The nanobody covered a largely helical surface of a putative glutathione S-transferase (GST), where a patch of alanines, prolines and larger hydrophobic side chains was bordered by charged residues. All structures and outcomes described here came from a computational model, so they are plausible predictions that no experiment has checked.

Target sequence: MKLLIGNKCYSSWSLRAWLLLSAKGIAFDEKLVLLDEPGFKEAIFAEAPGSGGTVPTLVDGDIAAWETLAIMEYLHDRHSDLGIWPRERAARAHARAISSEMHAGFFALRRACPMNLGKRFAARDRGAEVARDVARITALWGEARSRFGEAGGGPFLYGAFSAADAMYAPVVTRLDTYAIPVDPVSAAYMAAVLAHPSYRDWLKAALAEPWIVAQDEVDEPATANLRHV

Starting nanobody: QVQLQESGGGLVQPGGSLRLSCAASGFIFSDAVMSWVRQAPGEGREWVSSIILFFGSIWYADSVKGRFTIARDNVKNTLYLLMDSLKSDDTAVYYCAKFEVDYNDNATTYWGQGTQVTVSS

Computed backbone of the complex, before any changes:
């Protein structure tokens, strides 16, 4: 099984698929395809003919899956015993709904606070649209925790780490990188994601990357630079 | 074996200051997620502040924002809580806590013994 990914410092969608595979102990090889180079789509098509020409893309023998949510559903079908989605039907429906909402929305947060694991920024007023996205996200996290996750005994949205947590991990990094304040329940959830050993493995590799993706660099002074570039 | 030992508690007048310390051993301190939690007599535990030591990310409860500061010394493996402008309702036993998640998604919290802070005139 092979996962095609973009630059680890910046590629939020690649992080989602990679983190789910790693956190569930699924064996895979990764292939890095640099986001800003000519021939990006051709490199993807060489591994997955007829795909979207994007990252992440999963190749499992003769099967290709692209789009992060489709990859997550492929893994759920392929590994029915690993808890890719929550086992309980109501929790699983909720997990899929909030993951689809993340896939389809929160554009103000995503535009203002692009994923950049190599830097940290000071807290600032980022406008009402970003605040509205953050309020919706933390409400979803609070509901997932109170209705499902607390009873499950683990620290993630539905107890154990699931595809929903992988889906929201880049959001956790955006809130952390840009110093966006959250409520105590959301802070505890963020801490659990950032402490996860699989996330730590991704972060270590991301901080070793030398490449800059200029469109994901905000025009703000950084309070820390965690890379040598 | 994770060990956490709090110190620095005591009796102080309203408006006073204290520095709590938590000496830590048995784990890689610079990689940890650490918290201060307090418990007033007859109450449940109340979260005060957290830090992700690797990233330096810090959070505070609204009740202590602007008055308390979480800090660390990675050489001494010590977590601090700097408490200023103390009020009578800050009276509690203060606990240092370490949070961890393993590869099986099991979350564990390790607690120190606590240190008493009493704010009274």
């Amino acid at each position: 099984m092979k996962l095609l990914i973009g630059n680890k410092c910046y590629s939020s969608w690649s992080l989602r698929a990679w983190l789910l595979l790693s956190a569930k102990g699924i064996a895979f090889d990764e292939k890095l395809v640099l986001l800003d180079e000519p021939g990006f789509k051709e490199a993807i098509f060489a591994e997955a003919p007829g795909s979207g020409g994007t990252v992440p893309t999963l190749v499992d023998g003769d099967i290709a899956a692209w789009e992060t949510l489709a990859i997550m559903e492929y893994l759920h079908d392929r590994h029915s015993d690993l808890g890719i989605w929550p086992r309980e039907r109501a929790a699983r429906a909720h997990a899929r709904a909030i993951s689809s909402e993340m896939h389809a929305g929160f554009f103000a947060l995503r535009r203002a606070c692009p994923m950049n694991l190599g830097k940290r920024f000071a807290a600032r007023d980022r406008g009402a649209e970003v605040a509205r996205d953050v309020a919706r996200i933390t409400a979803l996290w609070g509901e997932a925790r109170s209705r499902f996750g607390e009873a499950g005994g683990g620290p993630f949205l539905y107890g154990a780490f699931s595809a929903a947590d992988a889906m929201y991990a880049p959001v956790v990094t955006r809130l952390d990188t840009y110093a966006i304040p959250v409520d105590p329940v959301s802070a505890a959830y963020m801490a659990a994601v950032l402490a996860h050993p699989s996330y730590r493995d991704w972060l270590k590799a991301a901080l070793a990357e030398p490449w800059i993706v200029a469109q994901d660099e905000v025009d703000e002074p950084a309070t820390a630079n965690l890379r040598h570039v | 074996q994770v060990q956490l030992q709090e110190s620095g508690g005591g009796l102080v007048q309203p408006g006073g200051s204290l520095r709590l310390s938590c000496a830590a051993s048995g784990f890689i301190f610079s990689d940890a997620v650490m918290s201060w939690v307090r418990q007033a007599p007859g109450e449940g535990r109340e979260w005060v502040s957290s830090i992700i030591l690797f990233f330096g990310s810090i959070w505070y409860a609204d009740s202590v924002k602007g008055r308390f500061t979480i800090a660390r010394d990675n050489v001494k493996n010590t977590l601090y809580l700097l408490m200023d402008s103390l009020k009578s309702d800050d009276t509690a036993v203060y606990y240092c806590a370490k949070f961890e998640v393993d590869y099986n998604d099991n979350a564990t919290t390790y607690w120190g013994q606590g240190t008493q802070v009493t704010v009274s005139s």

In the starting design, the binder's CDR2 loop laid I52, F54 and F55 over target L194 and L203. Its CDR3 reached across target P155, F156 and P197, while D31 in CDR1 formed a salt bridge with target R200. This design was the first running best, and every substitution below was made in the binder.

## Variant 1: Y103P

Predicted affinity was lower with Y103P in CDR3. The tyrosine had rested against target P197 and donated a hydrogen bond to target D201. Proline cannot supply that bond and also constrains the backbone, either of which may have mattered. The variant could not be placed reliably on the target, so its contacts were unknown, and the start was retained.

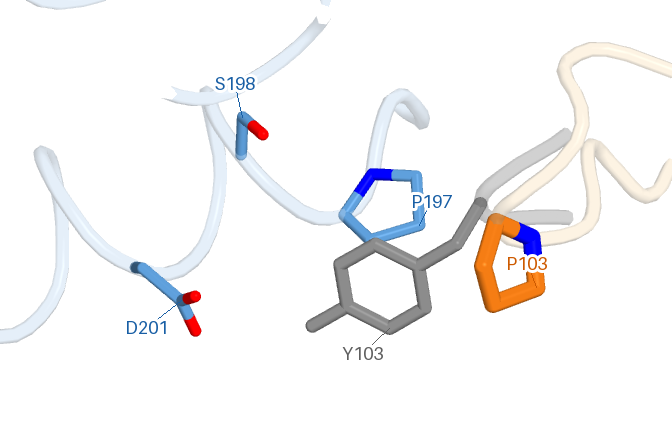
Y103P beside target P197, S198 and D201, with the old side chain in gray, the new one in orange and target residues in blue. These views use one predicted model apiece and draw its polar contacts as dashes; some don't hold up in repeat predictions, and the text doesn't count them.

## Variant 2: S57E

S57E, in CDR2, gave far lower predicted affinity than the start. The small serine had hydrogen-bonded to both R120 and D176 of the target. Glutamate might seem a good partner for the arginine, but it probably brought excess length and a negative charge too close to the aspartate. No dependable binding geometry emerged to confirm this.

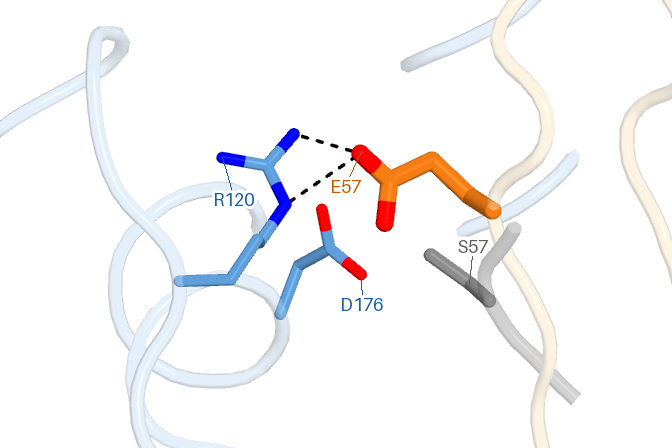
S57E with target R120 and D176.

## Variant 3: F55Q/S57R/A107V

With F55Q/S57R/A107V, predicted affinity was lower, and the start remained the running best. Binder F55 had contacted target L194, Y199 and L203, and binder A107 had lain against target P155. Glutamine offered a polar group to a hydrophobic patch, while arginine risked repelling target R120. The new arrangement was uncertain, however, and no single substitution could be blamed.

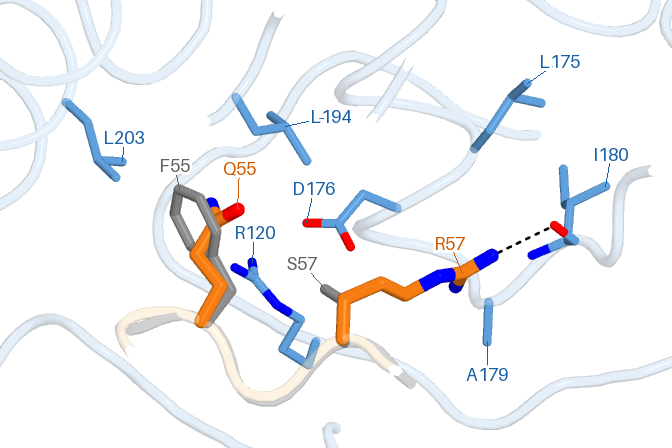
F55Q and S57R among target residues including R120, D176, L194 and L203.

## Variant 4: Y103R

Y103R made predicted affinity far higher and became the running best. Arginine kept the contact with target P197 and replaced the hydrogen bond to target D201 with a salt bridge. Binder V101 also gained contact with that proline. Arginine's hydrocarbon stem can lie along a ring while its charged tip reaches a carboxylate, which plausibly explained the gain in this background.

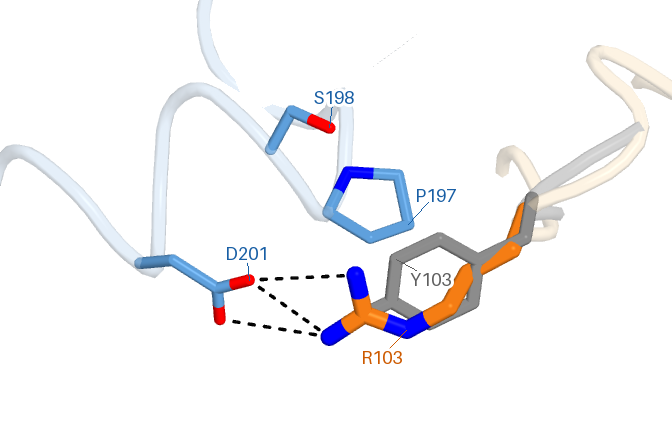
Y103R next to target P197, S198 and D201.

## Variant 5: F99W/D105Y/A107F

Predicted affinity was far lower for F99W/D105Y/A107F, which was set aside. In the running best, F99 touched target P155, A192 and A195, and A107 also met that proline. Binder D105 hydrogen-bonded to target H196 and the backbone of target F161. Enlarging all three CDR3 side chains may have crowded the interface, although the model gave no trustworthy placement to inspect.

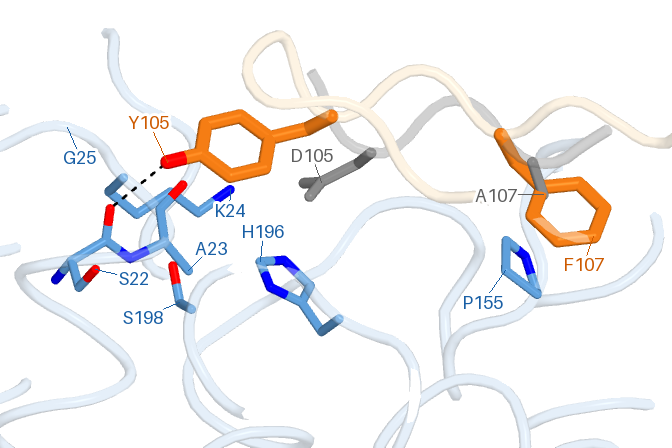
D105Y and A107F near target residues including A23, K24, P155 and H196.

## Variant 6: F55L/F99L/R103Y

The combination F55L/F99L/R103Y had higher predicted affinity, and all three substitutions were carried forward. Binder F55 had lain against target Y199, L203 and L226. Leucine instead contacted target L194 and L203, and its backbone hydrogen-bonded to target R120.

In CDR3, L99 traded the phenylalanine's contacts for target A191, V101 gained target A195, and Y103 returned to a hydrogen bond with target D201. Since tyrosine had been the poorer choice before, one or both leucines probably supplied the improvement.

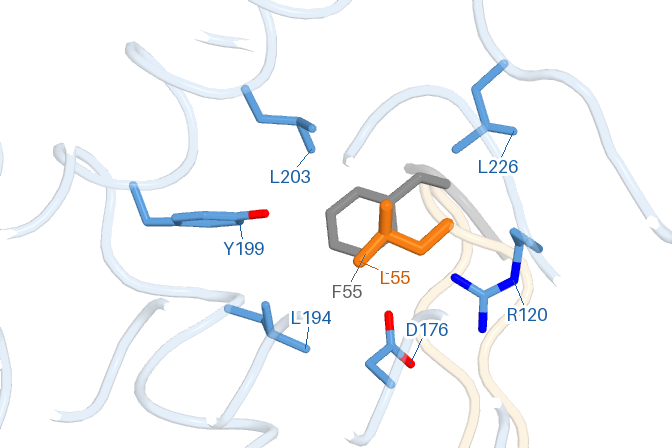
F55L with target residues including R120, L194, Y199, L203 and L226.

## Variant 7: D105F

D105F left predicted affinity far lower and was not kept. The ring contacted target A23, F156, F161 and H196, but could not reproduce the aspartate's hydrogen bonds to the last two. Covering those polar groups with a bulky side chain that offered them no partner may have cost more than the added contact returned.

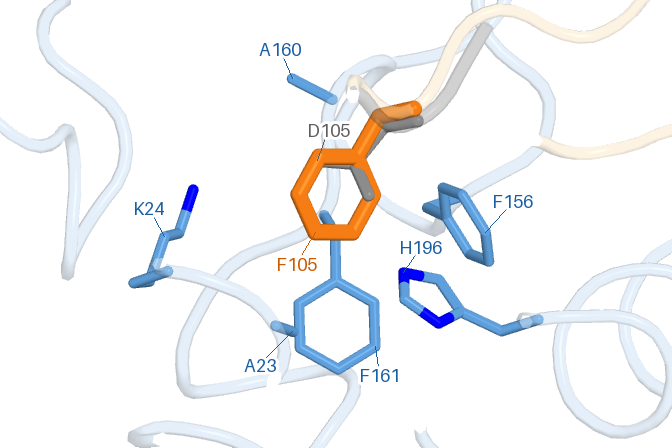
D105F among target residues including A23, F156, F161 and H196.

## Variant 8: F54L

Far lower predicted affinity followed F54L in CDR2, so phenylalanine stayed. Its ring had sat against target R200 and L203, whereas leucine only grazed them. Both side chains are hydrophobic, which suggested that this position also needed the reach or broad face of an aromatic ring.

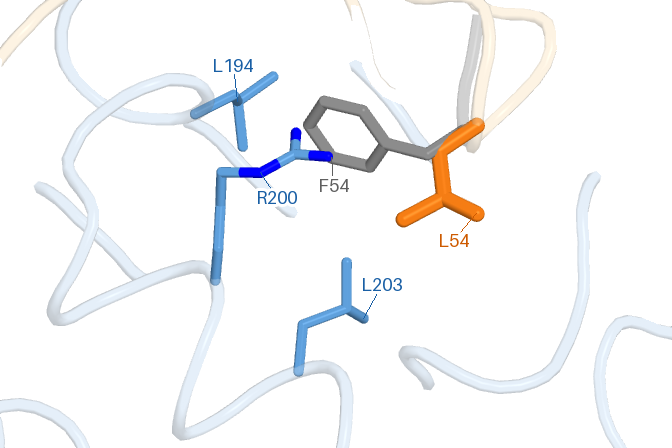
F54L facing target L194, R200 and L203.

## Variant 9: D31W/F54M/L99P

For D31W/F54M/L99P, predicted affinity was far lower than for the running best. Tryptophan removed the charge that had paired with target R200, methionine replaced the ring beside target R200 and L203, and proline constrained the backbone where leucine had met target A191. Any of these could have hurt, and the modelled complex was too uncertain to distinguish them. None was kept.

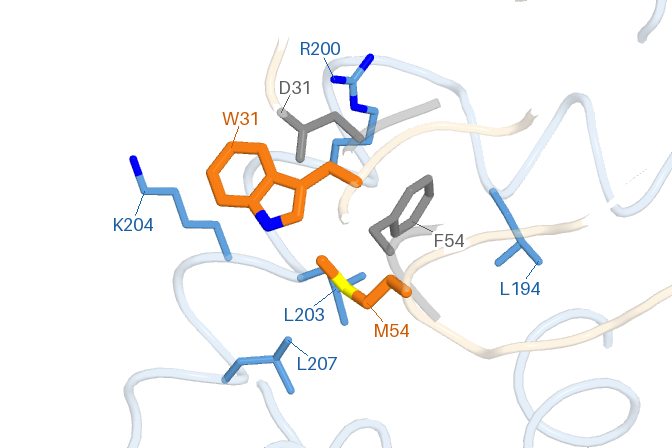
F54M and D31W near target residues including R200, L203 and K204.

## Variant 10: Y103R

Made on the design carrying L55 and L99, Y103R gave higher predicted affinity and a new running best. The hydrogen bond to target D201 again became a salt bridge, with the contact to target P197 preserved. Elsewhere, binder D105 gained a salt bridge with target K24 and lost contact with target F156. Charge pairing was a likely contributor, though the benefit was smaller than in variant 4.

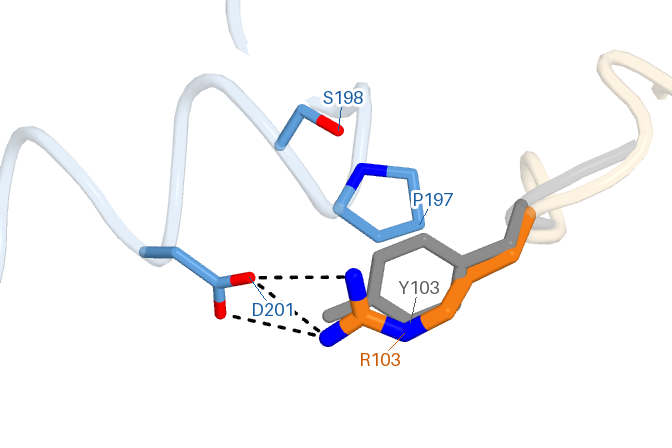
Y103R alongside target P197, S198 and D201.

## Variant 11: F54W

Predicted affinity was essentially unchanged by F54W, and the running best kept F54. Tryptophan held the contact with target R200 but exchanged target L203 for A195. Binder W59 gained target A191, while binder D105 regained target F156 and lost its bridge to target K24. Set beside F54L, this supported a preference for an aromatic ring, with no evident reward for a larger one.

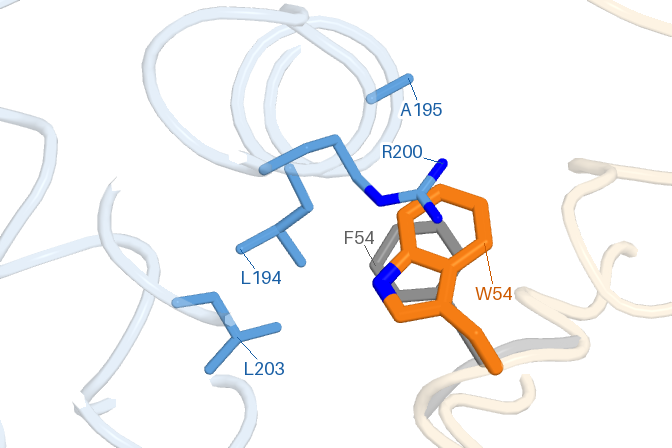
F54W with target L194, A195, R200 and L203.

## Variant 12: F54Y/L55G/G56Y

F54Y/L55G/G56Y produced far lower predicted affinity and was dropped. Y54 left target R200 and L203 and only brushed target L226. G55 made no lasting contact, whereas leucine had met target L194 and bonded through its backbone to target R120.

Y56 settled against target R120 and L226, where glycine had made little contact, and binder L99 and D105 gained target A191 and F156, respectively. These additions apparently could not offset the disruption of CDR2.

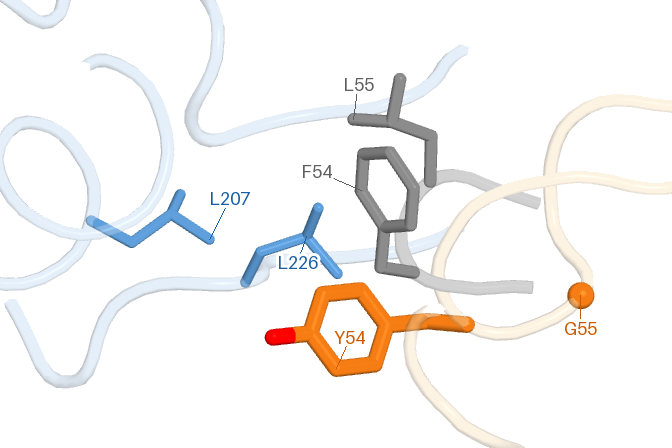
F54Y and L55G near target L207 and L226, with the old binder superimposed on the new pose.

## Variant 13: I52V/L99Y/D105G

Predicted affinity was higher with I52V/L99Y/D105G, which became the running best. In the preceding best, L99 only skimmed target A191, A192 and A195. Tyrosine lay firmly against the latter two, and binder W59 gained contact with the first.

The other substitutions gave up contacts. V52 scarcely reached target L194, and G105 lost the aspartate's salt bridge to target K24 and hydrogen bonds to target F161 and H196. Better coverage of the alanines may have outweighed these losses, but no substitution was tested alone. The aspartate's bonds were dispensable here, suggesting that D105F had suffered partly from bulk.

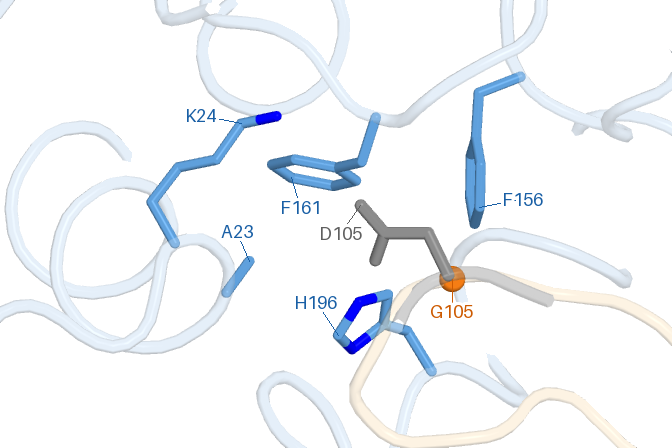
D105G among target A23, K24, F156, F161 and H196.

## Variant 14: R103Y

R103Y left predicted affinity about the same, so arginine was retained. Tyrosine still contacted target P197 and made a hydrogen bond to target D201 in place of the salt bridge, while binder V33 gained contact with target A195. Arginine's earlier advantage thus appeared to depend on the surrounding sequence, in a way the contacts did not fully explain.

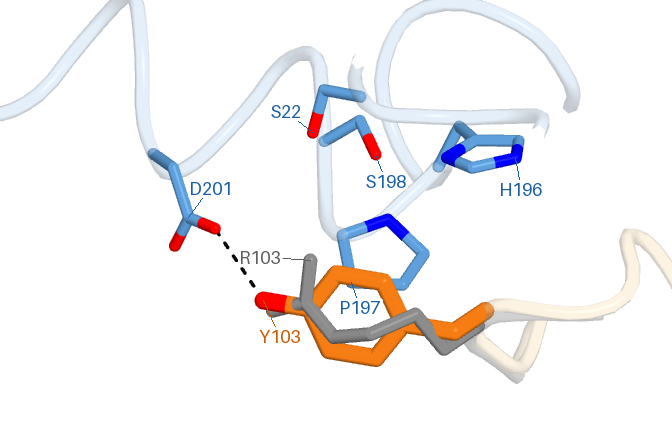
R103Y near target residues including H196, P197 and D201.

## The overall best design

Variant 13 was the overall best, with far higher predicted affinity than the start and a confidently modelled interface. Its net substitutions were I52V/F55L/F99Y/Y103R/D105G.

Final nanobody: QVQLQESGGGLVQPGGSLRLSCAASGFIFSDAVMSWVRQAPGEGREWVSSIVLFLGSIWYADSVKGRFTIARDNVKNTLYLLMDSLKSDDTAVYYCAKYEVDRNGNATTYWGQGTQVTVSS

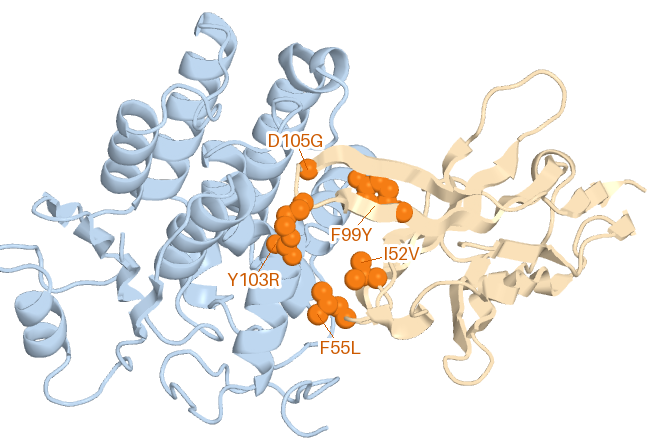
The whole final complex, with the target in pale blue, the binder in pale orange and side chains that differ from the start as orange spheres.

## What this target wanted from a binder

The predictions favored a hydrophobic center with matched polar contacts at its edges. In CDR2, that meant phenylalanine or tryptophan at 54 against target R200, a hydrophobic residue such as leucine at 55 against target L194 and L203, and a small polar serine at 57 between target R120 and D176. Binder D31 paired with target R200. Binder W47, W59 and V101 supplied further nonpolar contact, although they were never varied.

In CDR3, the favored design had tyrosine at 99 over target A192 and A195, and small residues at 105 and 107. Position 103 suited a side chain able to lie on target P197 and bond to target D201, with arginine matching or exceeding tyrosine in direct comparisons.

The predictions disfavored leucine at 54, glutamate at 57, proline at 103 and phenylalanine at 105. Evidence against glycine or glutamine at 55, removing the charge at 31 and enlarging several CDR3 residues at once was less specific, because it came only from combined substitutions.